# Residue by Residue: An Antibody Fv Against Ascaridoidea Dynein Light Chain

Target, dynein light chain from Ascaridoidea (possibly one domain of it): MEQKLRVSLTVSKMTSDMEQDAIACAKIAAVKYQSKSDIAAYVREQFDKRYMPRWHCIVADDFGYSVVPDPMNYICFELGSYGVLLFKSG

Starting antibody Fv, heavy chain H: and light chain L:, each numbered sequentially: VH: QVQLVESGGGVVQPGRSLRLSCAASGFTFSLYAMHWVRQAPGKGLEWVAVMAATGSNADYVDSVKGRFTISRDNSKNTLYLQMNRLRAEDTAVYYCARLVQDDDDDDDDDGDDYGDVWGQGTTVTVSS VL: DIQMTQSPSSLSASVGDRVTITCRASQGDIEYFGWYQQKPGKAPKRLIYAVDNLASGVPSRFSGSGSGTEFTLTISSVQPEDFVTYYCLQLESPPATFGGGTKVEIK

Here is the predicted structure of the unmutated complex.
Amino acid sequence: MEQKLRVSLTVSKMTSDMEQDAIACAKIAAVKYQSKSDIAAYVREQFDKRYMPRWHCIVADDFGYSVVPDPMNYICFELGSYGVLLFKSG
Amino acid sequence: QVQLVESGGGVVQPGRSLRLSCAASGFTFSLYAMHWVRQAPGKGLEWVAVMAATGSNADYVDSVKGRFTISRDNSKNTLYLQMNRLRAEDTAVYYCARLVQDDDDDDDDDGDDYGDVWGQGTTVTVSS
Amino acid sequence: DIQMTQSPSSLSASVGDRVTITCRASQGDIEYFGWYQQKPGKAPKRLIYAVDNLASGVPSRFSGSGSGTEFTLTISSVQPEDFVTYYCLQLESPPATFGGGTKVEIK
């Protein structure tokens, strides 16, 4: 059973299919793993498989960031108390 | 078992078109980027194109841009390569491949835990 | 685009020899890098992924090393079935690129 975690999009610059994949991957990882770095690694690895390297993922409670992603390859959202940043930059 | 099977190769004249197909089985096709790789007779491997898992993004080697179109139909577990305005230098065996740079992290015998998967190839010959 | 320069293009070895093959990238700090083996008339087979990780079912005599732009495949004690062709591949940045190949021949 997955915990019912609230999702709140902060920024999405990707297709709706990719957006749904990012959210689904993060939900699965949050159930499977205890550490934020394991959650980030899972999400990144899934996106490398699906959308080609080089994906990057940050999972933290609160963070600032400045990135220059490849076009249409960028999402930032909240999943429960986690902030999730996922982007491709190569 | 995890399998990729190419078809659609043949002998054609320069300037003509061919469409290659690659049928996938034994894994969740829609979760992987898929590639075409070719090998001219007596030559090395050349990467040709990639299609992202959802069919939303493609990239190509420069020599085929504008002539080749990669596509996929996830409902049919099939990858395609439409090859237009064929040239003699396009003569090659064309492989369909799942290429990943992550581990084979599952010891299960069901076959979906292996990183790379390659087809047997289909031969395209472009000659006058 | 990232060019992969693979050397040597061919080499001769005896069974039991240590064999070293190198690839140099024209640019980048490459981590999505692999080594492939190809037997005549067959599709390539992945030996090494992510620079230095051995693929499942690949004998432990194969190893990969390197970082940044320079990478090495080593066969610690070459066996009769290893006298085939080897390629490196970068998947770091499209277009992906293979090295030119190394044919390992029996001396």

Structures and binding effects alike are computed, not measured: each verdict rests on how a structure prediction model scored the interface.

## 1. H: alanine 33 to proline

H:Ala33, in CDR-H1, paired backbone to backbone with target Lys49 through a hydrogen bond and packed against target Met52. The mutation put a rigid ring there.

Predicted binding was reduced, so the baseline remained the starting design. The model gave no dependable placement for H:Pro33. Proline is bulkier than alanine and its backbone is less able to hydrogen-bond, which may be why.

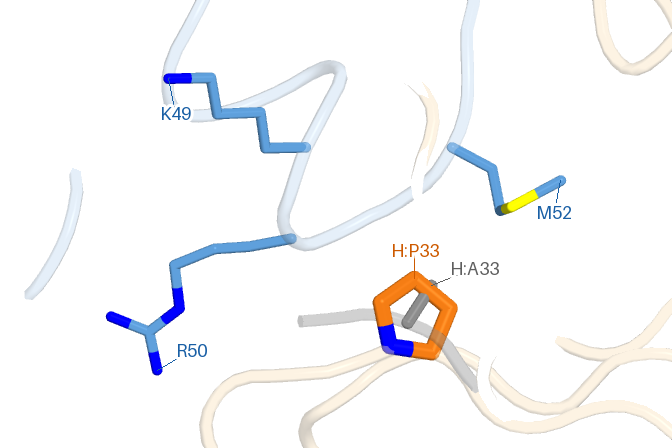
Close-up of H: alanine 33 to proline near target Lys49, Arg50 and Met52, with the old side chain gray, the new one orange and target residues blue. In every panel, a dashed line is a polar contact in that particular model; only those that persist from model to model count as bonds in the text.

## 2. H: leucine 31 to lysine

Also in CDR-H1, H:Leu31 lay against target Arg50. The mutation exchanged a greasy side chain for a long, positively charged one.

Predicted binding was essentially unchanged, and the baseline was kept. H:Lys31 still packed on Arg50, though with two positive charges now close together. The retained packing may have offset that repulsion.

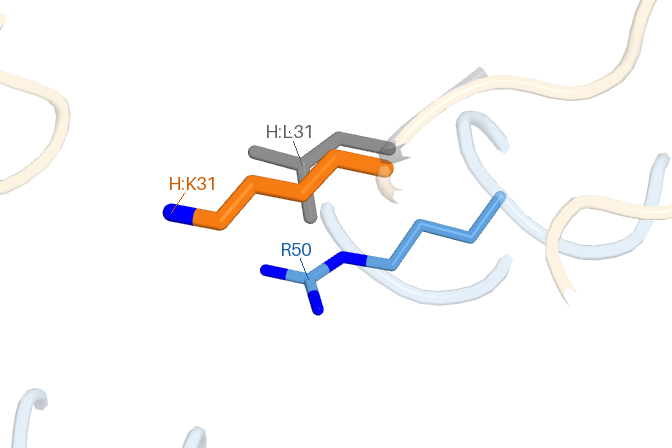
Close-up of H: leucine 31 to lysine beside target Arg50.

## 3. H: leucine 31 to glutamine, L: tyrosine 32 to valine

H:Leu31 again packed on target Arg50. L:Tyr32, in CDR-L1, hydrogen-bonded to target Arg44 and Asp48 and packed on Asp48, Pro53 and Arg54.

This design ranked lower than the baseline, which stayed in place. Neither new residue was placed reliably. Valine has no aromatic ring and no polar group in its side chain, so it could not replace what tyrosine offered; that is a plausible cause, but the two mutations were not separated.

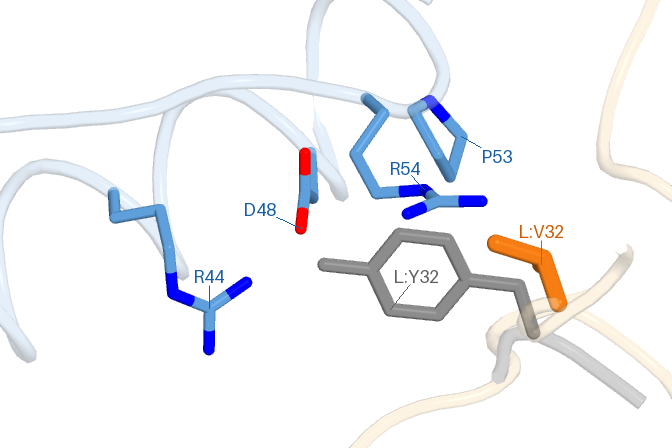
Close-up of L: tyrosine 32 to valine, with target Arg44, Asp48, Pro53 and Arg54.

## 4. H: tyrosine 32 to aspartate, H: alanine 33 to glutamate

These neighbors in CDR-H1 both met target Lys49: H:Tyr32 by packing, H:Ala33 by the backbone hydrogen bond, with added packing on Met52. The mutations brought two negative charges toward a positively charged stretch of the target.

The modelled interface deteriorated, and neither mutation was kept. With no trustworthy position for either acid, the contacts cannot say why. Opposite charge was evidently not enough; glutamate's size at position 33 may have counted against it.

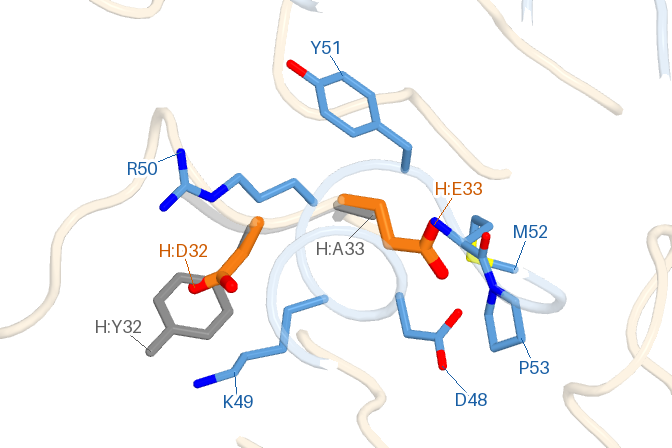
Close-up of H: tyrosine 32 to aspartate and H: alanine 33 to glutamate, laid onto the earlier design's pose, near target Lys49, Arg50 and Met52.

## 5. H: tyrosine 32 to tryptophan, H: alanine 33 to aspartate

The same two contacts with target Lys49, and the packing of H:Ala33 on Met52, were at stake. Here position 32 kept an aromatic ring, while position 33 received a shorter acid.

Predicted binding was reduced relative to the baseline, which did not change. Both new side chains were left without a confident location. Keeping an aromatic at 32 did not rescue the pair, and the larger, charged residue at 33 is a possible culprit.

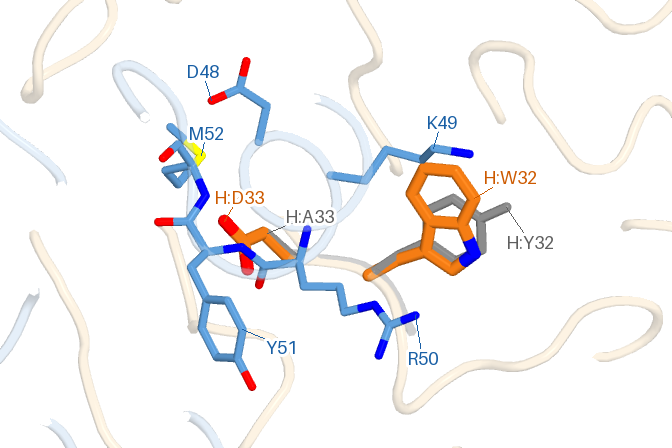
Close-up of H: tyrosine 32 to tryptophan and H: alanine 33 to aspartate, laid onto the earlier design's pose, near target Lys49 and Met52.

## 6. H: serine 56 to tyrosine, H: aspartate 102 to tryptophan

H:Ser56, in CDR-H2, made only slight contact with target Thr15. H:Asp102, in the aspartate-rich CDR-H3, formed a salt bridge with target Lys49.

The design ranked lower, and the baseline held. The model could not position either aromatic with confidence. Two large rings replacing two small side chains may have been hard to accommodate, though the blame cannot be divided between them.

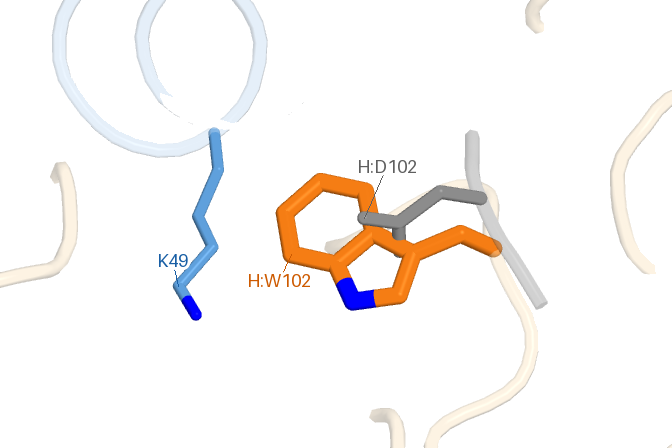
Close-up of H: aspartate 102 to tryptophan beside target Lys49.

## 7. H: alanine 33 to tyrosine, H: valine 50 to tyrosine

H:Ala33 (CDR-H1) and H:Val50 (CDR-H2) both packed on target Met52, and H:Ala33 also held its backbone hydrogen bond to Lys49. The mutations placed two bulky rings around that methionine.

The modelled interface deteriorated, so both mutations were dropped. No reliable arrangement emerged for either tyrosine. Crowding around Met52 is the likely explanation.

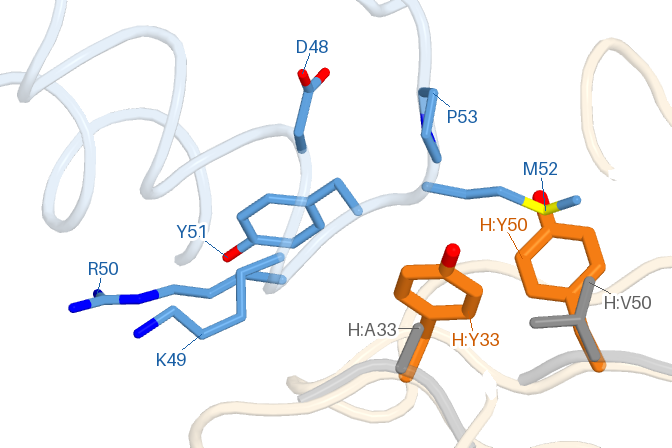
Close-up of H: alanine 33 to tyrosine and H: valine 50 to tyrosine around target Lys49 and Met52.

## 8. H: alanine 33 to valine, H: threonine 54 to isoleucine

Alongside H:Ala33, with its contacts to target Lys49 and Met52, this design altered H:Thr54 in CDR-H2, which packed on target Asp17 and Tyr51. Both replacements were modestly larger and nonpolar.

Predicted binding was reduced, and the baseline was untouched. Neither residue had a dependable pose, so the contacts do not reveal which one mattered. Even valine's small extra bulk at 33 may have been unwelcome.

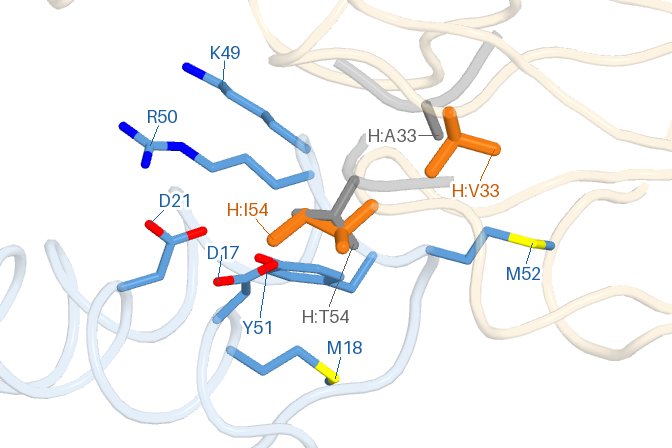
Close-up of H: alanine 33 to valine and H: threonine 54 to isoleucine near target Asp17, Lys49, Tyr51 and Met52.

## 9. L: glutamate 31 to tyrosine, L: glutamate 92 to aspartate

L:Glu31, in CDR-L1, had no lasting contact with the target. L:Glu92, in CDR-L3, formed a salt bridge with target Arg54.

Predicted binding was improved, and both mutations entered the baseline. L:Asp92 kept the salt bridge and also packed on Arg54, L:Tyr31 grazed the same arginine, and the backbone of L:Asp29 gained a hydrogen bond to it. Retaining a negative charge opposite Arg54 probably helped, but the mutations' shares are unknown.

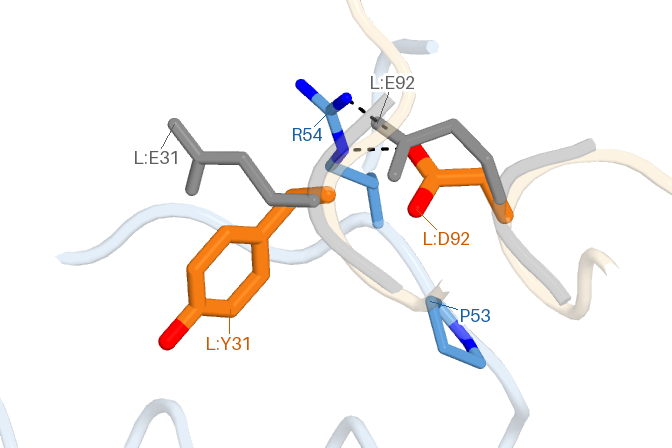
Close-up of L: glutamate 31 to tyrosine and L: glutamate 92 to aspartate near target Pro53 and Arg54.

## 10. H: alanine 33 to aspartate, H: aspartate 102 to glutamate

H:Ala33 still had its contacts with target Lys49 and Met52. In the new baseline, H:Asp102 packed on and salt-bridged Lys49, while also lying near the like-charged target Glu45.

The design ranked far lower, and the baseline stayed put. Neither acid could be placed with confidence. Since glutamate preserves the charge at 102, charge loss there cannot be the reason; added size at either position could be.

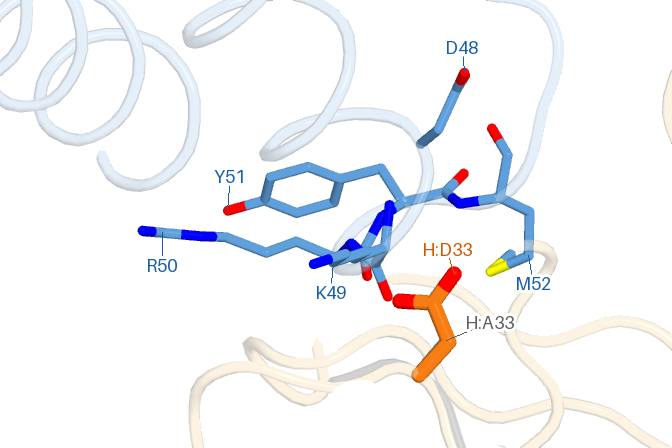
Close-up of H: alanine 33 to aspartate, laid onto the earlier design's pose, near target Lys49 and Met52.

## 11. H: glutamine 101 to proline

H:Gln101, in CDR-H3, made no steady contact with the target. The mutation replaced a flexible polar side chain with a compact, largely nonpolar ring.

The modelled interface improved, and H:Pro101 joined the baseline. It now packed on target Pro53, although neighboring H:Asp102 lost its salt bridge with Lys49. The new nonpolar contact may have outweighed that loss.

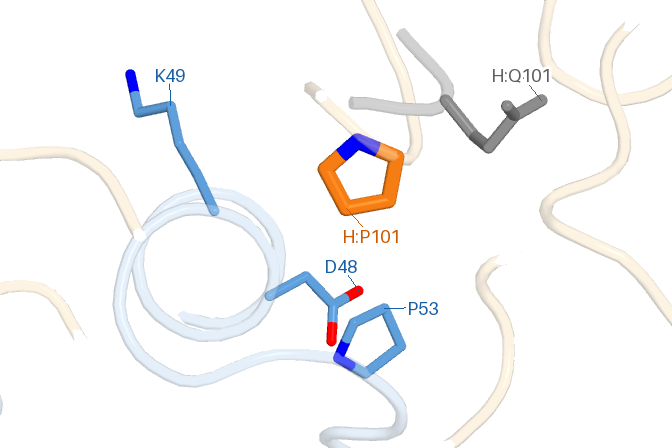
Close-up of H: glutamine 101 to proline near target Asp48, Lys49 and Pro53.

## 12. L: tyrosine 32 to glutamine

L:Tyr32 hydrogen-bonded to target Arg44 and Asp48 and packed on Asp48 and Pro53. Glutamine is polar too, but has no ring.

Predicted binding was reduced, so tyrosine stayed in the baseline. L:Gln32 retained only the packing on Pro53, and H:Asp102 now sat near the like-charged Asp48 instead of Glu45. Losing the aromatic ring and both hydrogen bonds is the likely reason; no other mutation clouds the comparison.

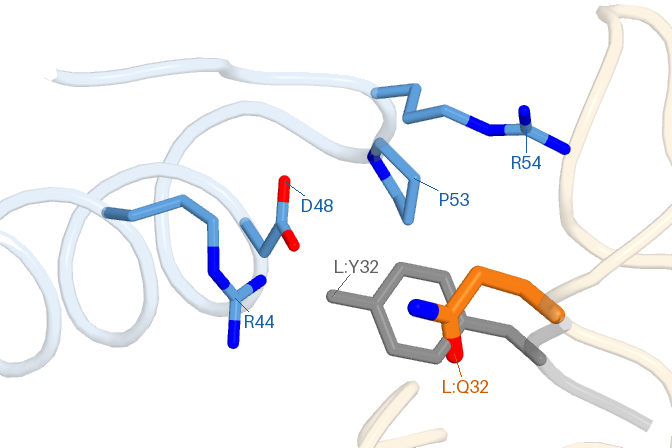
Close-up of L: tyrosine 32 to glutamine with target Arg44, Asp48, Pro53 and Arg54.

## 13. H: alanine 52 to glutamine, L: valine 51 to glycine

H:Ala52, in CDR-H2, packed on target Tyr51 and Met52. L:Val51, in CDR-L2, had no steady target contact.

This design ranked higher, and both mutations were carried forward. The side chain of H:Gln52 hydrogen-bonded to the backbone of Tyr51 and packed on that residue. Elsewhere, H:His35 packed on Met52 and H:Pro101 on Lys49, while H:Asp103 came near like-charged Glu45. L:Gly51 still touched nothing, so the contacts point toward glutamine's longer polar side chain without proving its role.

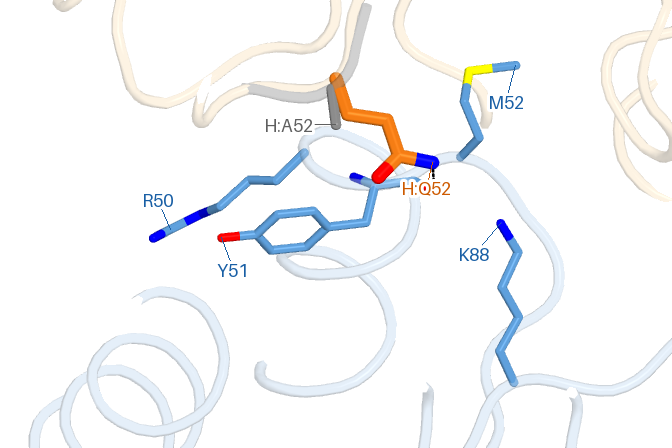
Close-up of H: alanine 52 to glutamine near target Arg50, Tyr51, Met52 and Lys88.

## 14. H: aspartate 102 to asparagine, L: tyrosine 31 to phenylalanine

H:Asp102 now formed a salt bridge with target Arg44 but remained close to like-charged Glu45. L:Tyr31 only brushed target Arg54.

Predicted binding held about level, and neither mutation was adopted. H:Asn102 packed on Glu45 and hydrogen-bonded to its backbone, H:Val100 packed on Lys49, and L:Phe31 still just grazed Arg54. Relief from the repulsion may have balanced the lost salt bridge.

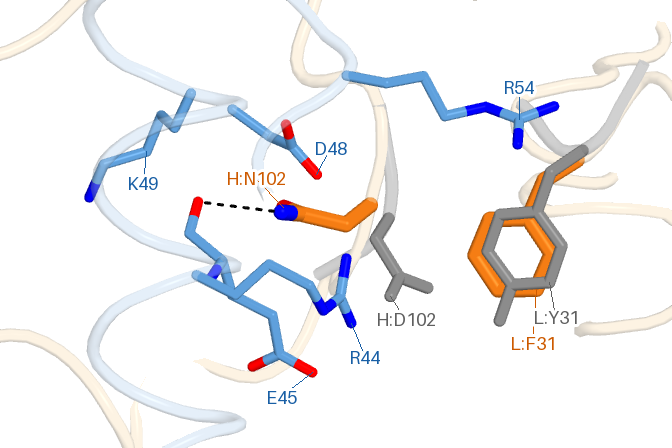
Close-up of H: aspartate 102 to asparagine and L: tyrosine 31 to phenylalanine near target Arg44, Glu45 and Arg54.

## 15. H: aspartate 107 to tyrosine, L: alanine 96 to valine

Neither H:Asp107, in CDR-H3, nor L:Ala96, in CDR-L3, had a steady target contact.

Predicted binding was improved, and both mutations entered the baseline. H:Tyr107 packed on target Tyr33, Asp38, Ala41, Tyr42 and Glu45 and hydrogen-bonded to Asp38; L:Val96 touched Met52 lightly. H:Asp109 also packed on Lys32 and L:Pro94 on Met52, while H:Asp104 replaced H:Asp103 near like-charged Glu45. Tyrosine's large aromatic surface may have contributed, but the pair was not split.

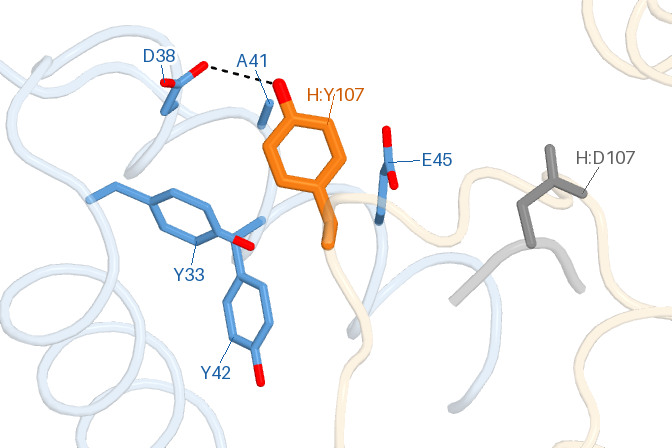
Close-up of H: aspartate 107 to tyrosine, with the old binder laid onto the new pose, near target Tyr33, Asp38, Ala41, Tyr42 and Glu45.

## 16. H: tyrosine 107 to glutamate, H: tyrosine 114 to isoleucine

H:Tyr107 held the broad set of contacts just described. H:Tyr114, also in CDR-H3, made slight contact with target Lys49.

Predicted binding was no different overall, and the baseline kept both tyrosines. Yet neither new residue touched the target steadily, and H:Asp109 lost its packing and salt bridge with Lys32. The contacts do not explain how so much could vanish without a predicted cost.

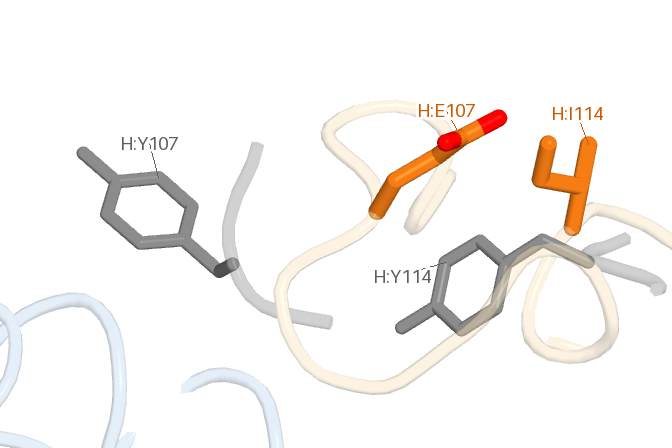
Close-up of H: tyrosine 107 to glutamate and H: tyrosine 114 to isoleucine, with the old binder laid onto the new pose and no target residue close enough to be drawn.

## 17. H: leucine 31 to alanine, L: tyrosine 32 to lysine

H:Leu31 by now only skimmed target Lys49 and Arg50. L:Tyr32 kept its hydrogen bonds to Arg44 and Asp48 and its packing on Asp48 and Pro53.

The design ranked lower, leaving the baseline as it was. H:Ala31 made the same light contacts as leucine. L:Lys32 gained a salt bridge with Asp48 and still packed on Pro53, but lay near like-charged Arg44. H:Asp102 moved near Asp48, L:Tyr31 packed on Arg54, and H:Asp104 left Glu45. Losing tyrosine's ring while adding a positive charge beside Arg44 is a reasonable explanation.

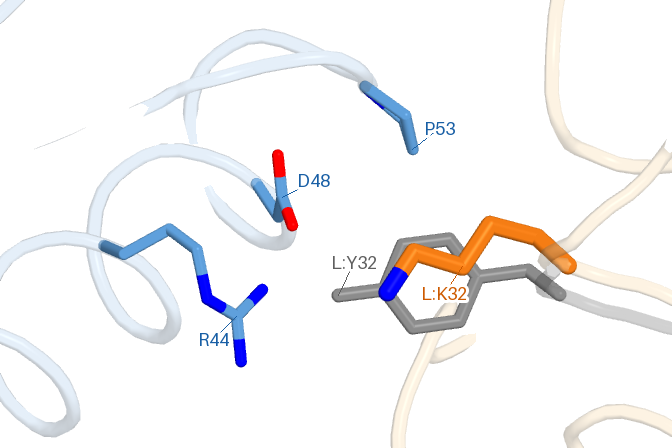
Close-up of L: tyrosine 32 to lysine near target Arg44, Asp48 and Pro53.

## The overall best design

The best design was the baseline from design 15, predicted to rank far above the start. It carries H: alanine 52 to glutamine, glutamine 101 to proline and aspartate 107 to tyrosine, and L: glutamate 31 to tyrosine, valine 51 to glycine, glutamate 92 to aspartate and alanine 96 to valine.

Final design: VH: QVQLVESGGGVVQPGRSLRLSCAASGFTFSLYAMHWVRQAPGKGLEWVAVMQATGSNADYVDSVKGRFTISRDNSKNTLYLQMNRLRAEDTAVYYCARLVPDDDDDYDDDGDDYGDVWGQGTTVTVSS VL: DIQMTQSPSSLSASVGDRVTITCRASQGDIYYFGWYQQKPGKAPKRLIYAGDNLASGVPSRFSGSGSGTEFTLTISSVQPEDFVTYYCLQLDSPPVTFGGGTKVEIK

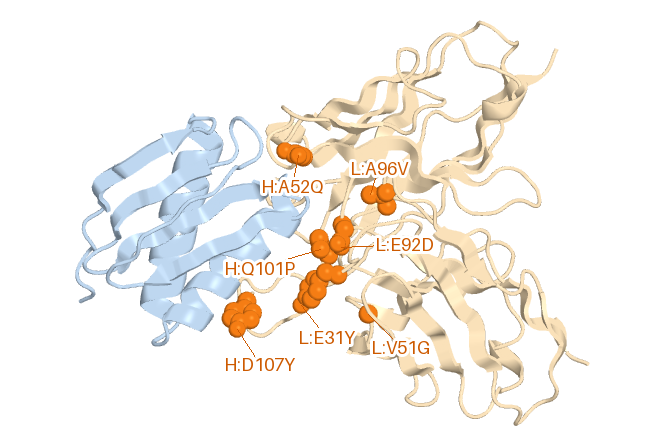
The whole final complex, target pale blue and binder pale orange, with side chains that differ from the start as orange spheres.

## What this target wants from a binder

The predictions favor a small residue at H:33, where alanine meets target Lys49 and Met52. Every replacement there was larger and ranked lower, though only proline was tested alone. They also favor tyrosine at L:32, beside Arg44, Asp48 and Pro53: glutamine alone ranked lower, as did designs containing valine or lysine.

An acid at L:92 suits Arg54, and a compact nonpolar proline at H:101 suits Pro53. A longer polar side chain at H:52 looks promising beside Tyr51, although glutamine arrived with a second mutation. H:31 seems more tolerant, since lysine changed little. At H:102, asparagine was tolerated in a paired design, so an acid may not be essential. Tyrosine at H:107 makes many modelled contacts, but their value is uncertain because a design without them ranked about the same.

What the predictions advise against is bulk at H:33, loss of the tyrosine at L:32, and trusting opposite charge alone to win over the target's Lys49 and Arg50.